Nanobody mutants against beta-phosphoglucomutase

The target is beta-phosphoglucomutase: MLEKYEQYQGFIFDMDGTLLDSMPEHLNAWEITAKKFGFPFSRDWLNGLGGMPSYKIVAEINREFDLQLDAQEIARFKMATFDEIATDIEIIDCTNKVLQAYAGKKPIAIGTGSQRILAERLLCLSGLFDKVDVLVSANEVEAHKPNPDTFLKAAKLLNLKPSACVVFEDTELGKKAAHAAKMDCYMVEGNKLVFYPYITND

The starting nanobody, numbered sequentially along its chain: QWQLVESGGGLVQAGGSLRLSCTASGFTFIGNPSGWYRQTAGNEREWVAFIFSDGSIEYADSVKGRFTISRDNAKNTVYLQMNSLKPEDTAVYYCAARSSELARFSWGQGTPVTVSS

Backbone model:
């Protein structure tokens, strides 16, 4: 039922794993990248870094495995690989229902750790690009999830206070970012949305 | 002030060609995604062709090989060359663009295209 969302003035969605079922192909692209450049690959560990831009994920790989990989080179290769292999990414139904119910009625933003180019392509090719009022990608902020910057910028660009917005996410880093932005969060868990309110500390 | 103005629509017979233009003021197409959507009566807008912010281009399957999107940076204008037109291409065509700096969409007013049998 949509009644629980009526209290919000603005809707902020993560993209990968939230609106688009793209995380498997991102992890496949990382596996190919790891083989090409010779660094350890763990699907679960990398999935836990979801919400970070690719070049920051490489920085985490360097730190974790004591490596000196070129973050920009690796991120470019991984993104190009993703673009080549990710051909039939489906829209996630539970979040799409909310987005379609409010598109054209209330402001909608995307707040993603993906780079601008990839986010634009995925939203356009999935048919969502014309439903979104604001896109905040990794390129538009200095600090990324779990920092609040992406979601705070989305709310600012929608001309809304954080308290008037709700975030939709699929990752722990994303939930932390939403709460750091002082926003309620709905998490994609299976085919359902689970509510995680922001708890104020007075 | 950000504005998009379309032109070049009209009536054409099947098999014919039209060239749509979209001129922007208040920003530049360079480094910003822009493209064309179309809408038939009673339906949602559908994506036709797009130039992304890195200059790469994509087409909807229904128009590949027939339509060509291009950009003239000196005129700050995006074009849609529509060849081998079919009655199914009849729609109002909208220019759309997005400023990455402003993170906002803008739409033109639309230019009608009618392809007669």
């Amino acid at each position: 039922m949509l009644e629980k969302y009526e209290q919000y003035q603005g809707f902020i969605f993560d993209m990968d794993g939230t609106l688009l079922d793209s995380m498997p192909e991102h992890l496949n692209a990382w596996e190919i990248t790891a083989k090409k450049f010779g660094f350890p690959f763990s699907r679960d560990w990398l999935n836990g870094l979801g919400g970070m831009p690719s070049y920051k994920i490489v920085a985490e790989i360097n730190r974790e495995f004591d490596l000196q990989l070129d973050a920009q080179e690796i991120a470019r290769f991984k993104m190009a690989t993703f673009d080549e292999i990710a051909t039939d990414i489906e829209i996630i139904d539970c979040t799409n229902k909310v987005l379609q119910a409010y598109a054209g009625k209330k402001p909608i933003a995307i707040g993603t750790g993906s780079q601008r180019i990839l986010a634009e392509r995925l939203l356009c090719l999935s048919g969502l690009f014309d439903k979104v009022d604001v896109l905040v990608s990794a390129n538009e902020v200095e600090a990324h999830k779990p920092n609040p910057d992406t979601f705070l910028k989305a709310a600012k660009l929608l001309n809304l206070k954080p308290s008037a917005c709700v975030v939709f996410e699929d990752t722990e880093l994303g939930k932390k970012a939403a709460h750091a932005a002082k926003m309620d969060c709905y998490m994609v868990e299976g085919n359902k949305l689970v509510f995680y309110p922001y708890i104020t500390n007075d | 002030q950000w504005q998009l103005v379309e032109s070049g629509g009209g009536l054409v017979q099947a098999g014919g060609s039209l060239r749509l233009s979209c001129t922007a003021s208040g920003f530049t197409f360079i480094g910003n995604p822009s493209g064309w959507y179309r809408q038939t009566a009673g339906n949602e807008r559908e994506w036709v062709a797009f130039i992304f912010s890195d200059g790469s281009i994509e087409y909807a399957d229904s128009v590949k090989g027939r339509f060509t999107i291009s950009r003239d940076n000196a005129k700050n204008t995006v074009y849609l060359q529509m060849n081998s037109l079919k009655p199914e291409d009849t729609a109002v065509y909208y220019c759309a663009a997005r400023s990455s700096e402003l993170a906002r969409f803008s739409w033109g007013q639309g230019t009608p295209v009618t392809v007669s049998s």

All structures and binding outcomes described here come from a predictive model and are not measurements.

1. What happens when the binder's Ala103, in CDR3, is changed to Gly? Prediction: The mutant ranks higher than the starting sequence. Ala103 only grazes the target's Asp133, Val134, Leu135 and Leu157, and glycine stays near all but Leu157. Elsewhere, the backbone of the binder's Ser53 gains a hydrogen bond to the target's Glu120. A more flexible loop may let the binder settle differently, though the local contacts explain little. This mutant becomes the parent sequence, on which further changes are made.

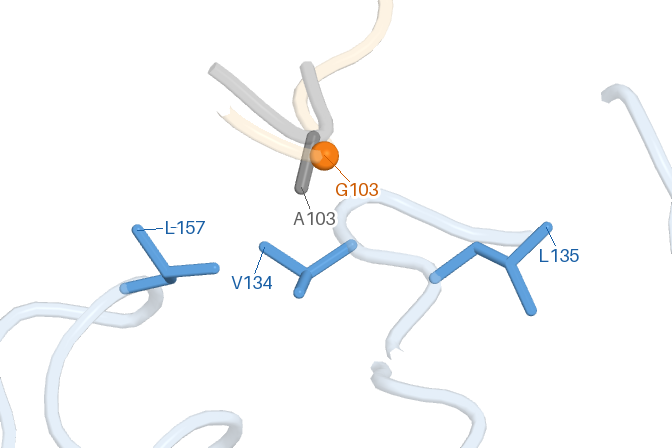
Ala103 to Gly, with the old side chain in gray, the new residue in orange and the target's Val134, Leu135 and Leu157 in blue. Here and below, any dashes link polar atoms that lie close in one sampled model; some don't hold up in repeat predictions, and the text doesn't count them.

2. How does Ser100 to Trp, also in CDR3, fare? Prediction: It is predicted to boost binding greatly. Serine rests against the target's Arg116, whereas tryptophan lies against the target's Glu120, Phe129, Val134 and Leu135 and hydrogen-bonds to Glu120. The binder's Arg98 also gains hydrogen bonds to the target backbone at Phe129 and Val132. The indole probably suits this site because it combines a broad nonpolar face with an NH donor. The change is carried forward.

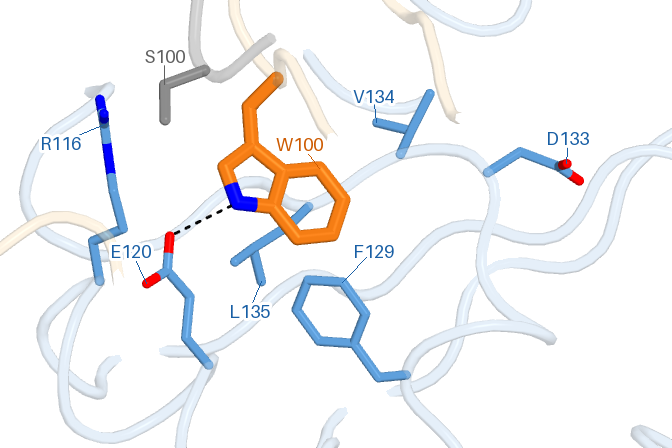
Ser100 to Trp, with the old binder laid onto the new pose, beside the target's Arg116, Glu120, Phe129, Val134 and Leu135.

3. What does Trp100 to Arg do at the same position? Prediction: This mutant is far inferior by the score. The tryptophan's contacts vanish, and the arginine sits against the target's Arg116, bringing like charges together. Lost packing and repulsion probably both contribute. The parent sequence keeps Trp100.

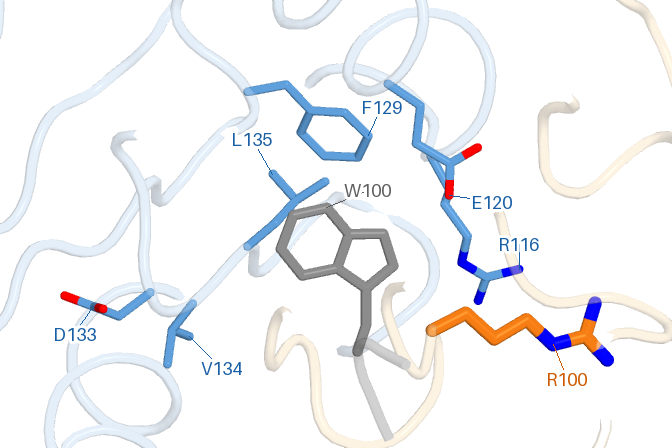
Trp100 to Arg, near the target's Arg116, Glu120, Phe129, Val134 and Leu135.

4. What follows from Phe50 to Met in the binder's CDR2? Prediction: The ranking is essentially unchanged. Methionine touches the target's Cys124 and Phe129 just as phenylalanine does, suggesting that a flexible nonpolar chain can stand in for the ring. The binder's Pro33 loses contact with the target's Glu120, and the binder's Trp47 loses a hydrogen bond to the Cys124 backbone, at no evident net cost. Phe50 stays.

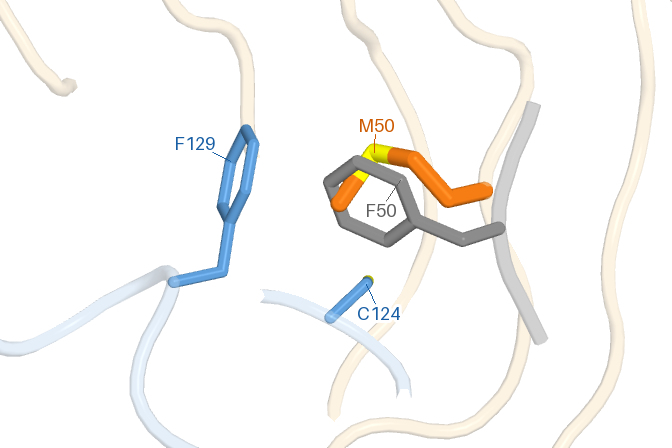
Phe50 to Met, beside the target's Cys124 and Phe129.

5. How do Gly103 to Ala and Phe105 to Leu, both in CDR3, act together? Prediction: The pair is predicted to improve binding. Gly103 has no persistent target contact in the parent sequence, and the restored alanine brushes the target's Asp133, Val134 and Leu157. Phe105 touches the target's Phe129 and Asp130, while leucine reaches only Asp130. The binder's Ser53 gains a hydrogen bond to the target's Arg116, and the binder's Trp100 now meets Asp133. The smaller leucine may let the loop seat better, but neither change is tested alone in this background, so neither can take the credit. Both enter the parent sequence.

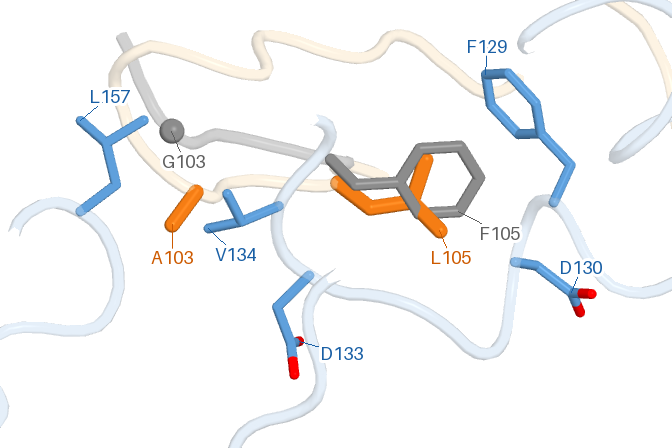
Gly103 to Ala and Phe105 to Leu, with the target's Phe129, Asp130, Asp133, Val134 and Leu157.

6. What is the effect of Ser53 to Tyr in CDR2? Prediction: It is predicted to destabilize the complex severely. Serine hydrogen-bonds to the target's Arg116 and Glu120, and its backbone also bonds to Glu120. Tyrosine merely skims these residues and the target's Ile117, so its ring seems too bulky for this close polar fit. The binder's Pro33 also parts from the target's Phe129, and the binder's Arg98 loses its bond to the target backbone at Asp133. Ser53 is retained.

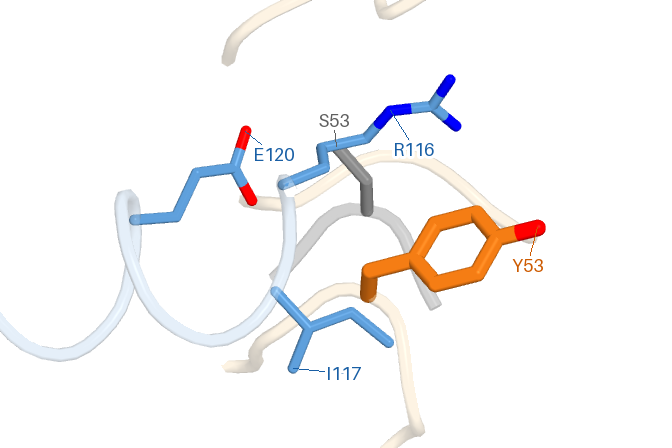
Ser53 to Tyr, next to the target's Arg116, Ile117 and Glu120.

7. Where does Asp54 to Lys, next along CDR2, place the binder? Prediction: It ranks far lower. Either side chain leans on the target's Ile117. The binder's Trp100 loses its packing against the target's Glu120, while the binder's Ala103 closes in on the target's Asp133. These shifts hardly explain so large a drop. One possibility is that a positive charge is unwelcome near the target's Arg116 and Arg121. The parent sequence is unchanged.

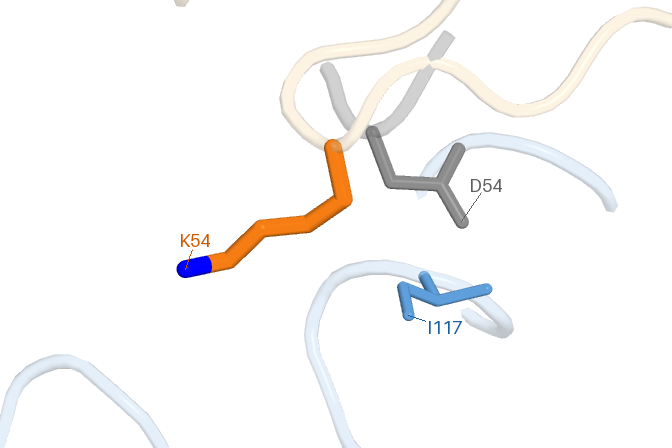
Asp54 to Lys, beside the target's Ile117.

8. What comes of Arg98 to Met in CDR3? Prediction: The change is predicted to impair binding. Arginine lies against the target's Phe129 and hydrogen-bonds to the backbone of Phe129, Val132 and Asp133. Methionine touches the target's Phe129 and Leu135 but cannot donate such bonds, which probably accounts for the decline. Among other shifts, the binder's Pro33 and Trp100 lose Phe129, and its Ser53 no longer bonds to the target's Arg116. Arg98 remains.

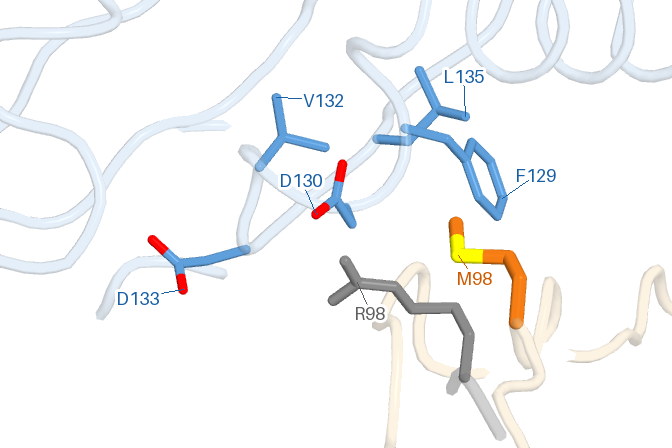
Arg98 to Met, with the target's Phe129, Asp130, Val132, Asp133 and Leu135.

9. How does Phe50 to Ile in CDR2 compare with the parent sequence? Prediction: The two rank about level. Isoleucine preserves the contacts with the target's Cys124 and Phe129, and the binder's Glu58 also comes to touch Cys124. As with methionine, nonpolar character appears to be enough here. The change is not adopted.

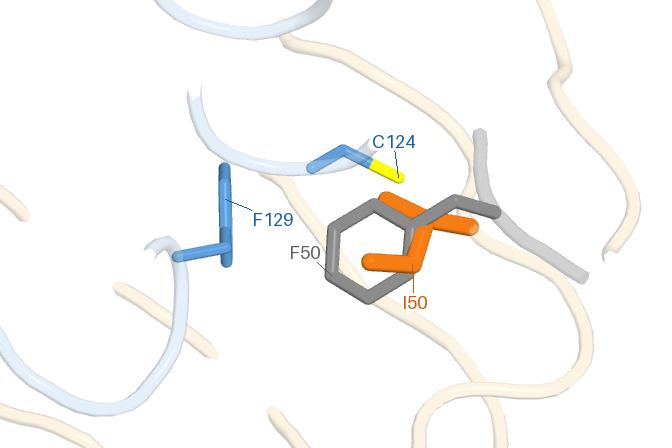
Phe50 to Ile, against the target's Cys124 and Phe129.

10. What happens with Trp100 to Phe in CDR3? Prediction: Binding is predicted to diminish sharply. Tryptophan spans the target's Glu120, Phe129 and the stretch from Val132 to Leu135. Phenylalanine reaches only the target's Arg116, Glu120 and Leu135, with no hydrogen bond to Glu120, and the binder's Ser53 loses its bond to Arg116. An aromatic ring seems insufficient without the indole's size and donor. Trp100 is kept.

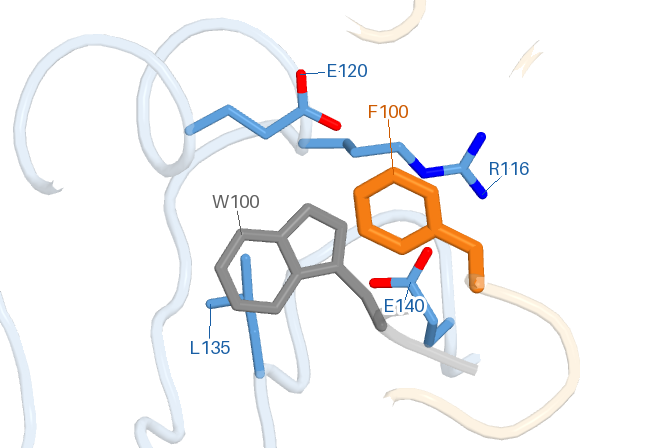
Trp100 to Phe, with the old binder laid onto the new pose, near the target's Arg116, Glu120, Leu135 and Glu140.

11. How does Trp100 to Arg fare now that the parent sequence carries Ala103 and Leu105? Prediction: It again ranks far lower. Arginine replaces the tryptophan's broad footprint with no lasting target contact. The binder's Leu105 picks up the target's Phe129, while the binder's Ser53 loses its bond to the target's Arg116. No close pairing of like charges appears this time, which suggests that losing the indole is harmful in itself. The parent sequence stands.

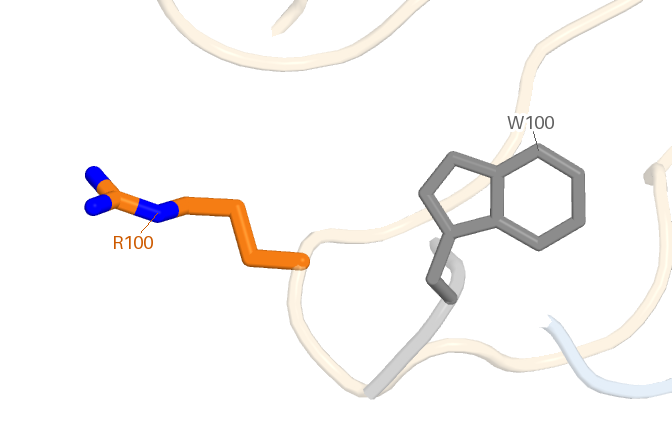
Trp100 to Arg, with the old binder laid onto the new pose and no target residue close enough to draw.

12. What does Arg98 to Lys in CDR3 bring? Prediction: Modelled binding is about the same. Lysine still rests on the target's Phe129 and hydrogen-bonds to the target backbone at Val132, though not at Phe129 or Asp133. The binder's Ala103 gains contact with Asp133, and its Ser53 loses the bond to the target's Arg116. Set beside methionine, this suggests that a positively charged donor matters more than arginine's full network. Arg98 stays in place.

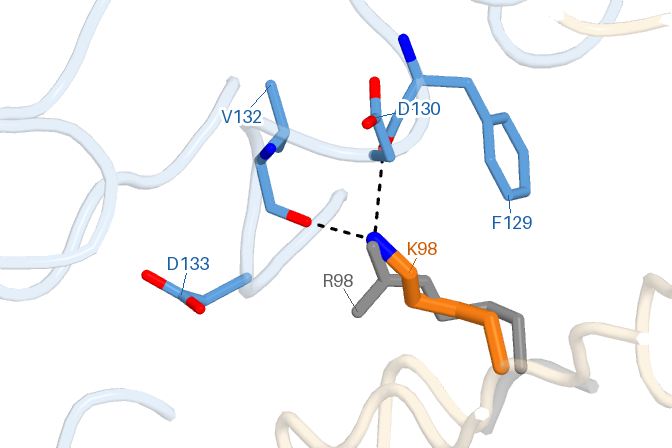
Arg98 to Lys, with the target's Phe129, Asp130, Val132 and Asp133.

13. What is the result of Ser53 to Asp in CDR2? Prediction: By the score, the mutant is far inferior. Aspartate forms a salt bridge with the target's Arg116, but gives up serine's hydrogen bonds to the target's Glu120 and sets a negative charge beside it. The binder's Pro33 and Trp100 also lose the target's Phe129. Repulsion and lost contacts probably outweigh the gains, which include a hydrogen bond from the binder's Arg104 to the target backbone at Leu157. Ser53 is kept.

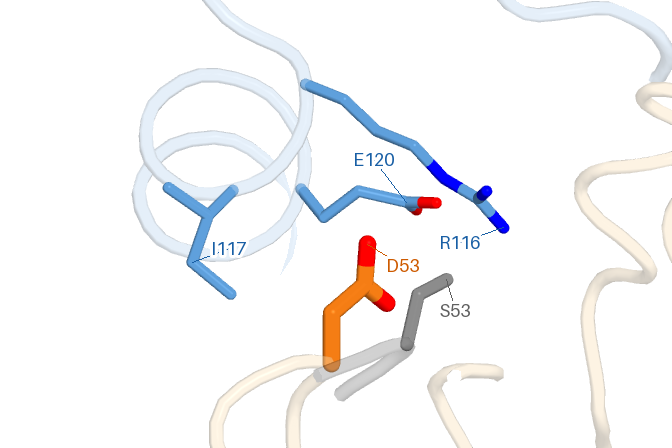
Ser53 to Asp, near the target's Arg116, Ile117 and Glu120.

14. How does the binder respond to Pro33 to Ala in CDR1? Prediction: The complex is predicted to be strongly destabilized. Proline sits against the target's Phe129, whereas alanine meets the target's Glu120. The binder's Trp100 trades the target's Phe129 and Asp133 for Arg116, and a new backbone hydrogen bond between the binder's Ala103 and the target's Leu135 does not compensate. Proline's rigid ring may help hold the loops around Phe129. The change is dropped.

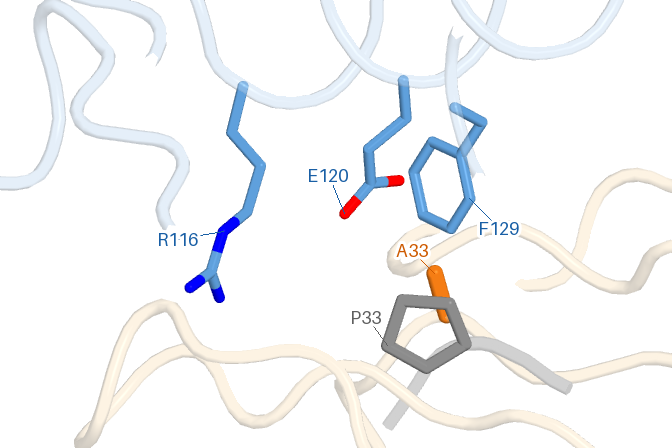
Pro33 to Ala, with the target's Arg116, Glu120 and Phe129.

15. What does Trp100 to Thr in CDR3 do? Prediction: It is predicted to impair binding greatly. Threonine holds none of the tryptophan's contacts, presumably because it is too short. The binder's Ser53 and Glu101 lose their polar links to the target's Arg116, and the binder's Arg98 loses its bond to the target backbone at Phe129. New contacts from the binder's Arg104 and Leu105 do not offset this. Trp100 remains.

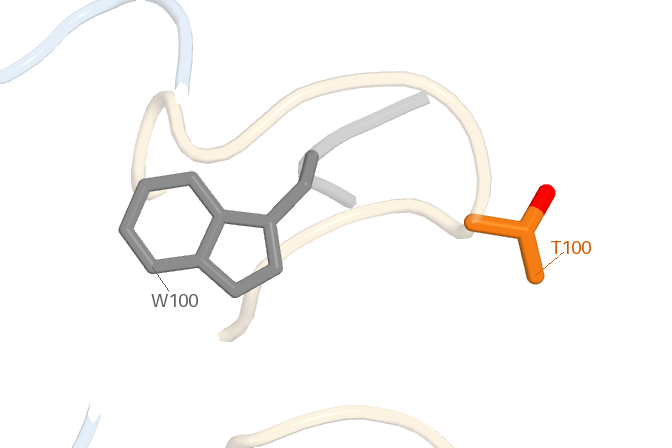
Trp100 to Thr, with the old binder laid onto the new pose and no target residue near enough to show.

The best design overall is mutant 5, which differs from the start by Ser100 to Trp and Phe105 to Leu. It ranks far higher than the starting sequence, and its interface is predicted with confidence.

Its sequence: QWQLVESGGGLVQAGGSLRLSCTASGFTFIGNPSGWYRQTAGNEREWVAFIFSDGSIEYADSVKGRFTISRDNAKNTVYLQMNSLKPEDTAVYYCAARSWELARLSWGQGTPVTVSS

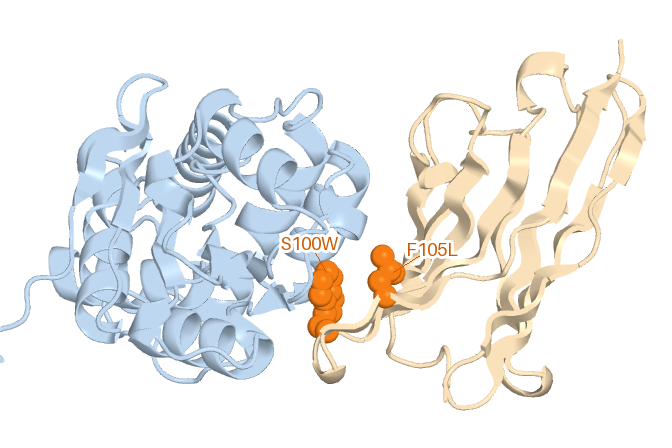
The whole final complex, with the target in pale blue, the binder in pale orange and the binder's Trp100 and Leu105 as orange spheres.

Against this target, the predictions favor tryptophan at binder position 100, where it covers the target's Phe129, Val134 and Leu135 and hydrogen-bonds to Glu120. Serine, threonine, phenylalanine and arginine all rank far lower there. Binder position 98 does best with a positive side chain, arginine or lysine, that can bond to the target backbone. Proline is preferred at 33, a small hydrogen-bonding serine at 53 and aspartate at 54, while position 50 accepts phenylalanine, methionine or isoleucine. Leu105 is supported only together with Ala103.

The model also shows salt bridges from the binder's Glu44, Glu58 and Glu101 to the target's Lys131, Arg121 and Arg116, respectively, and packing by the binder's aromatic Tyr37, Trp47, Phe52 and Trp107, although no mutant tests these positions. Besides replacing Trp100, the predictions disfavor alanine at 33, a bulky or negative side chain at 53, lysine at 54 and the loss of the charged donor at 98.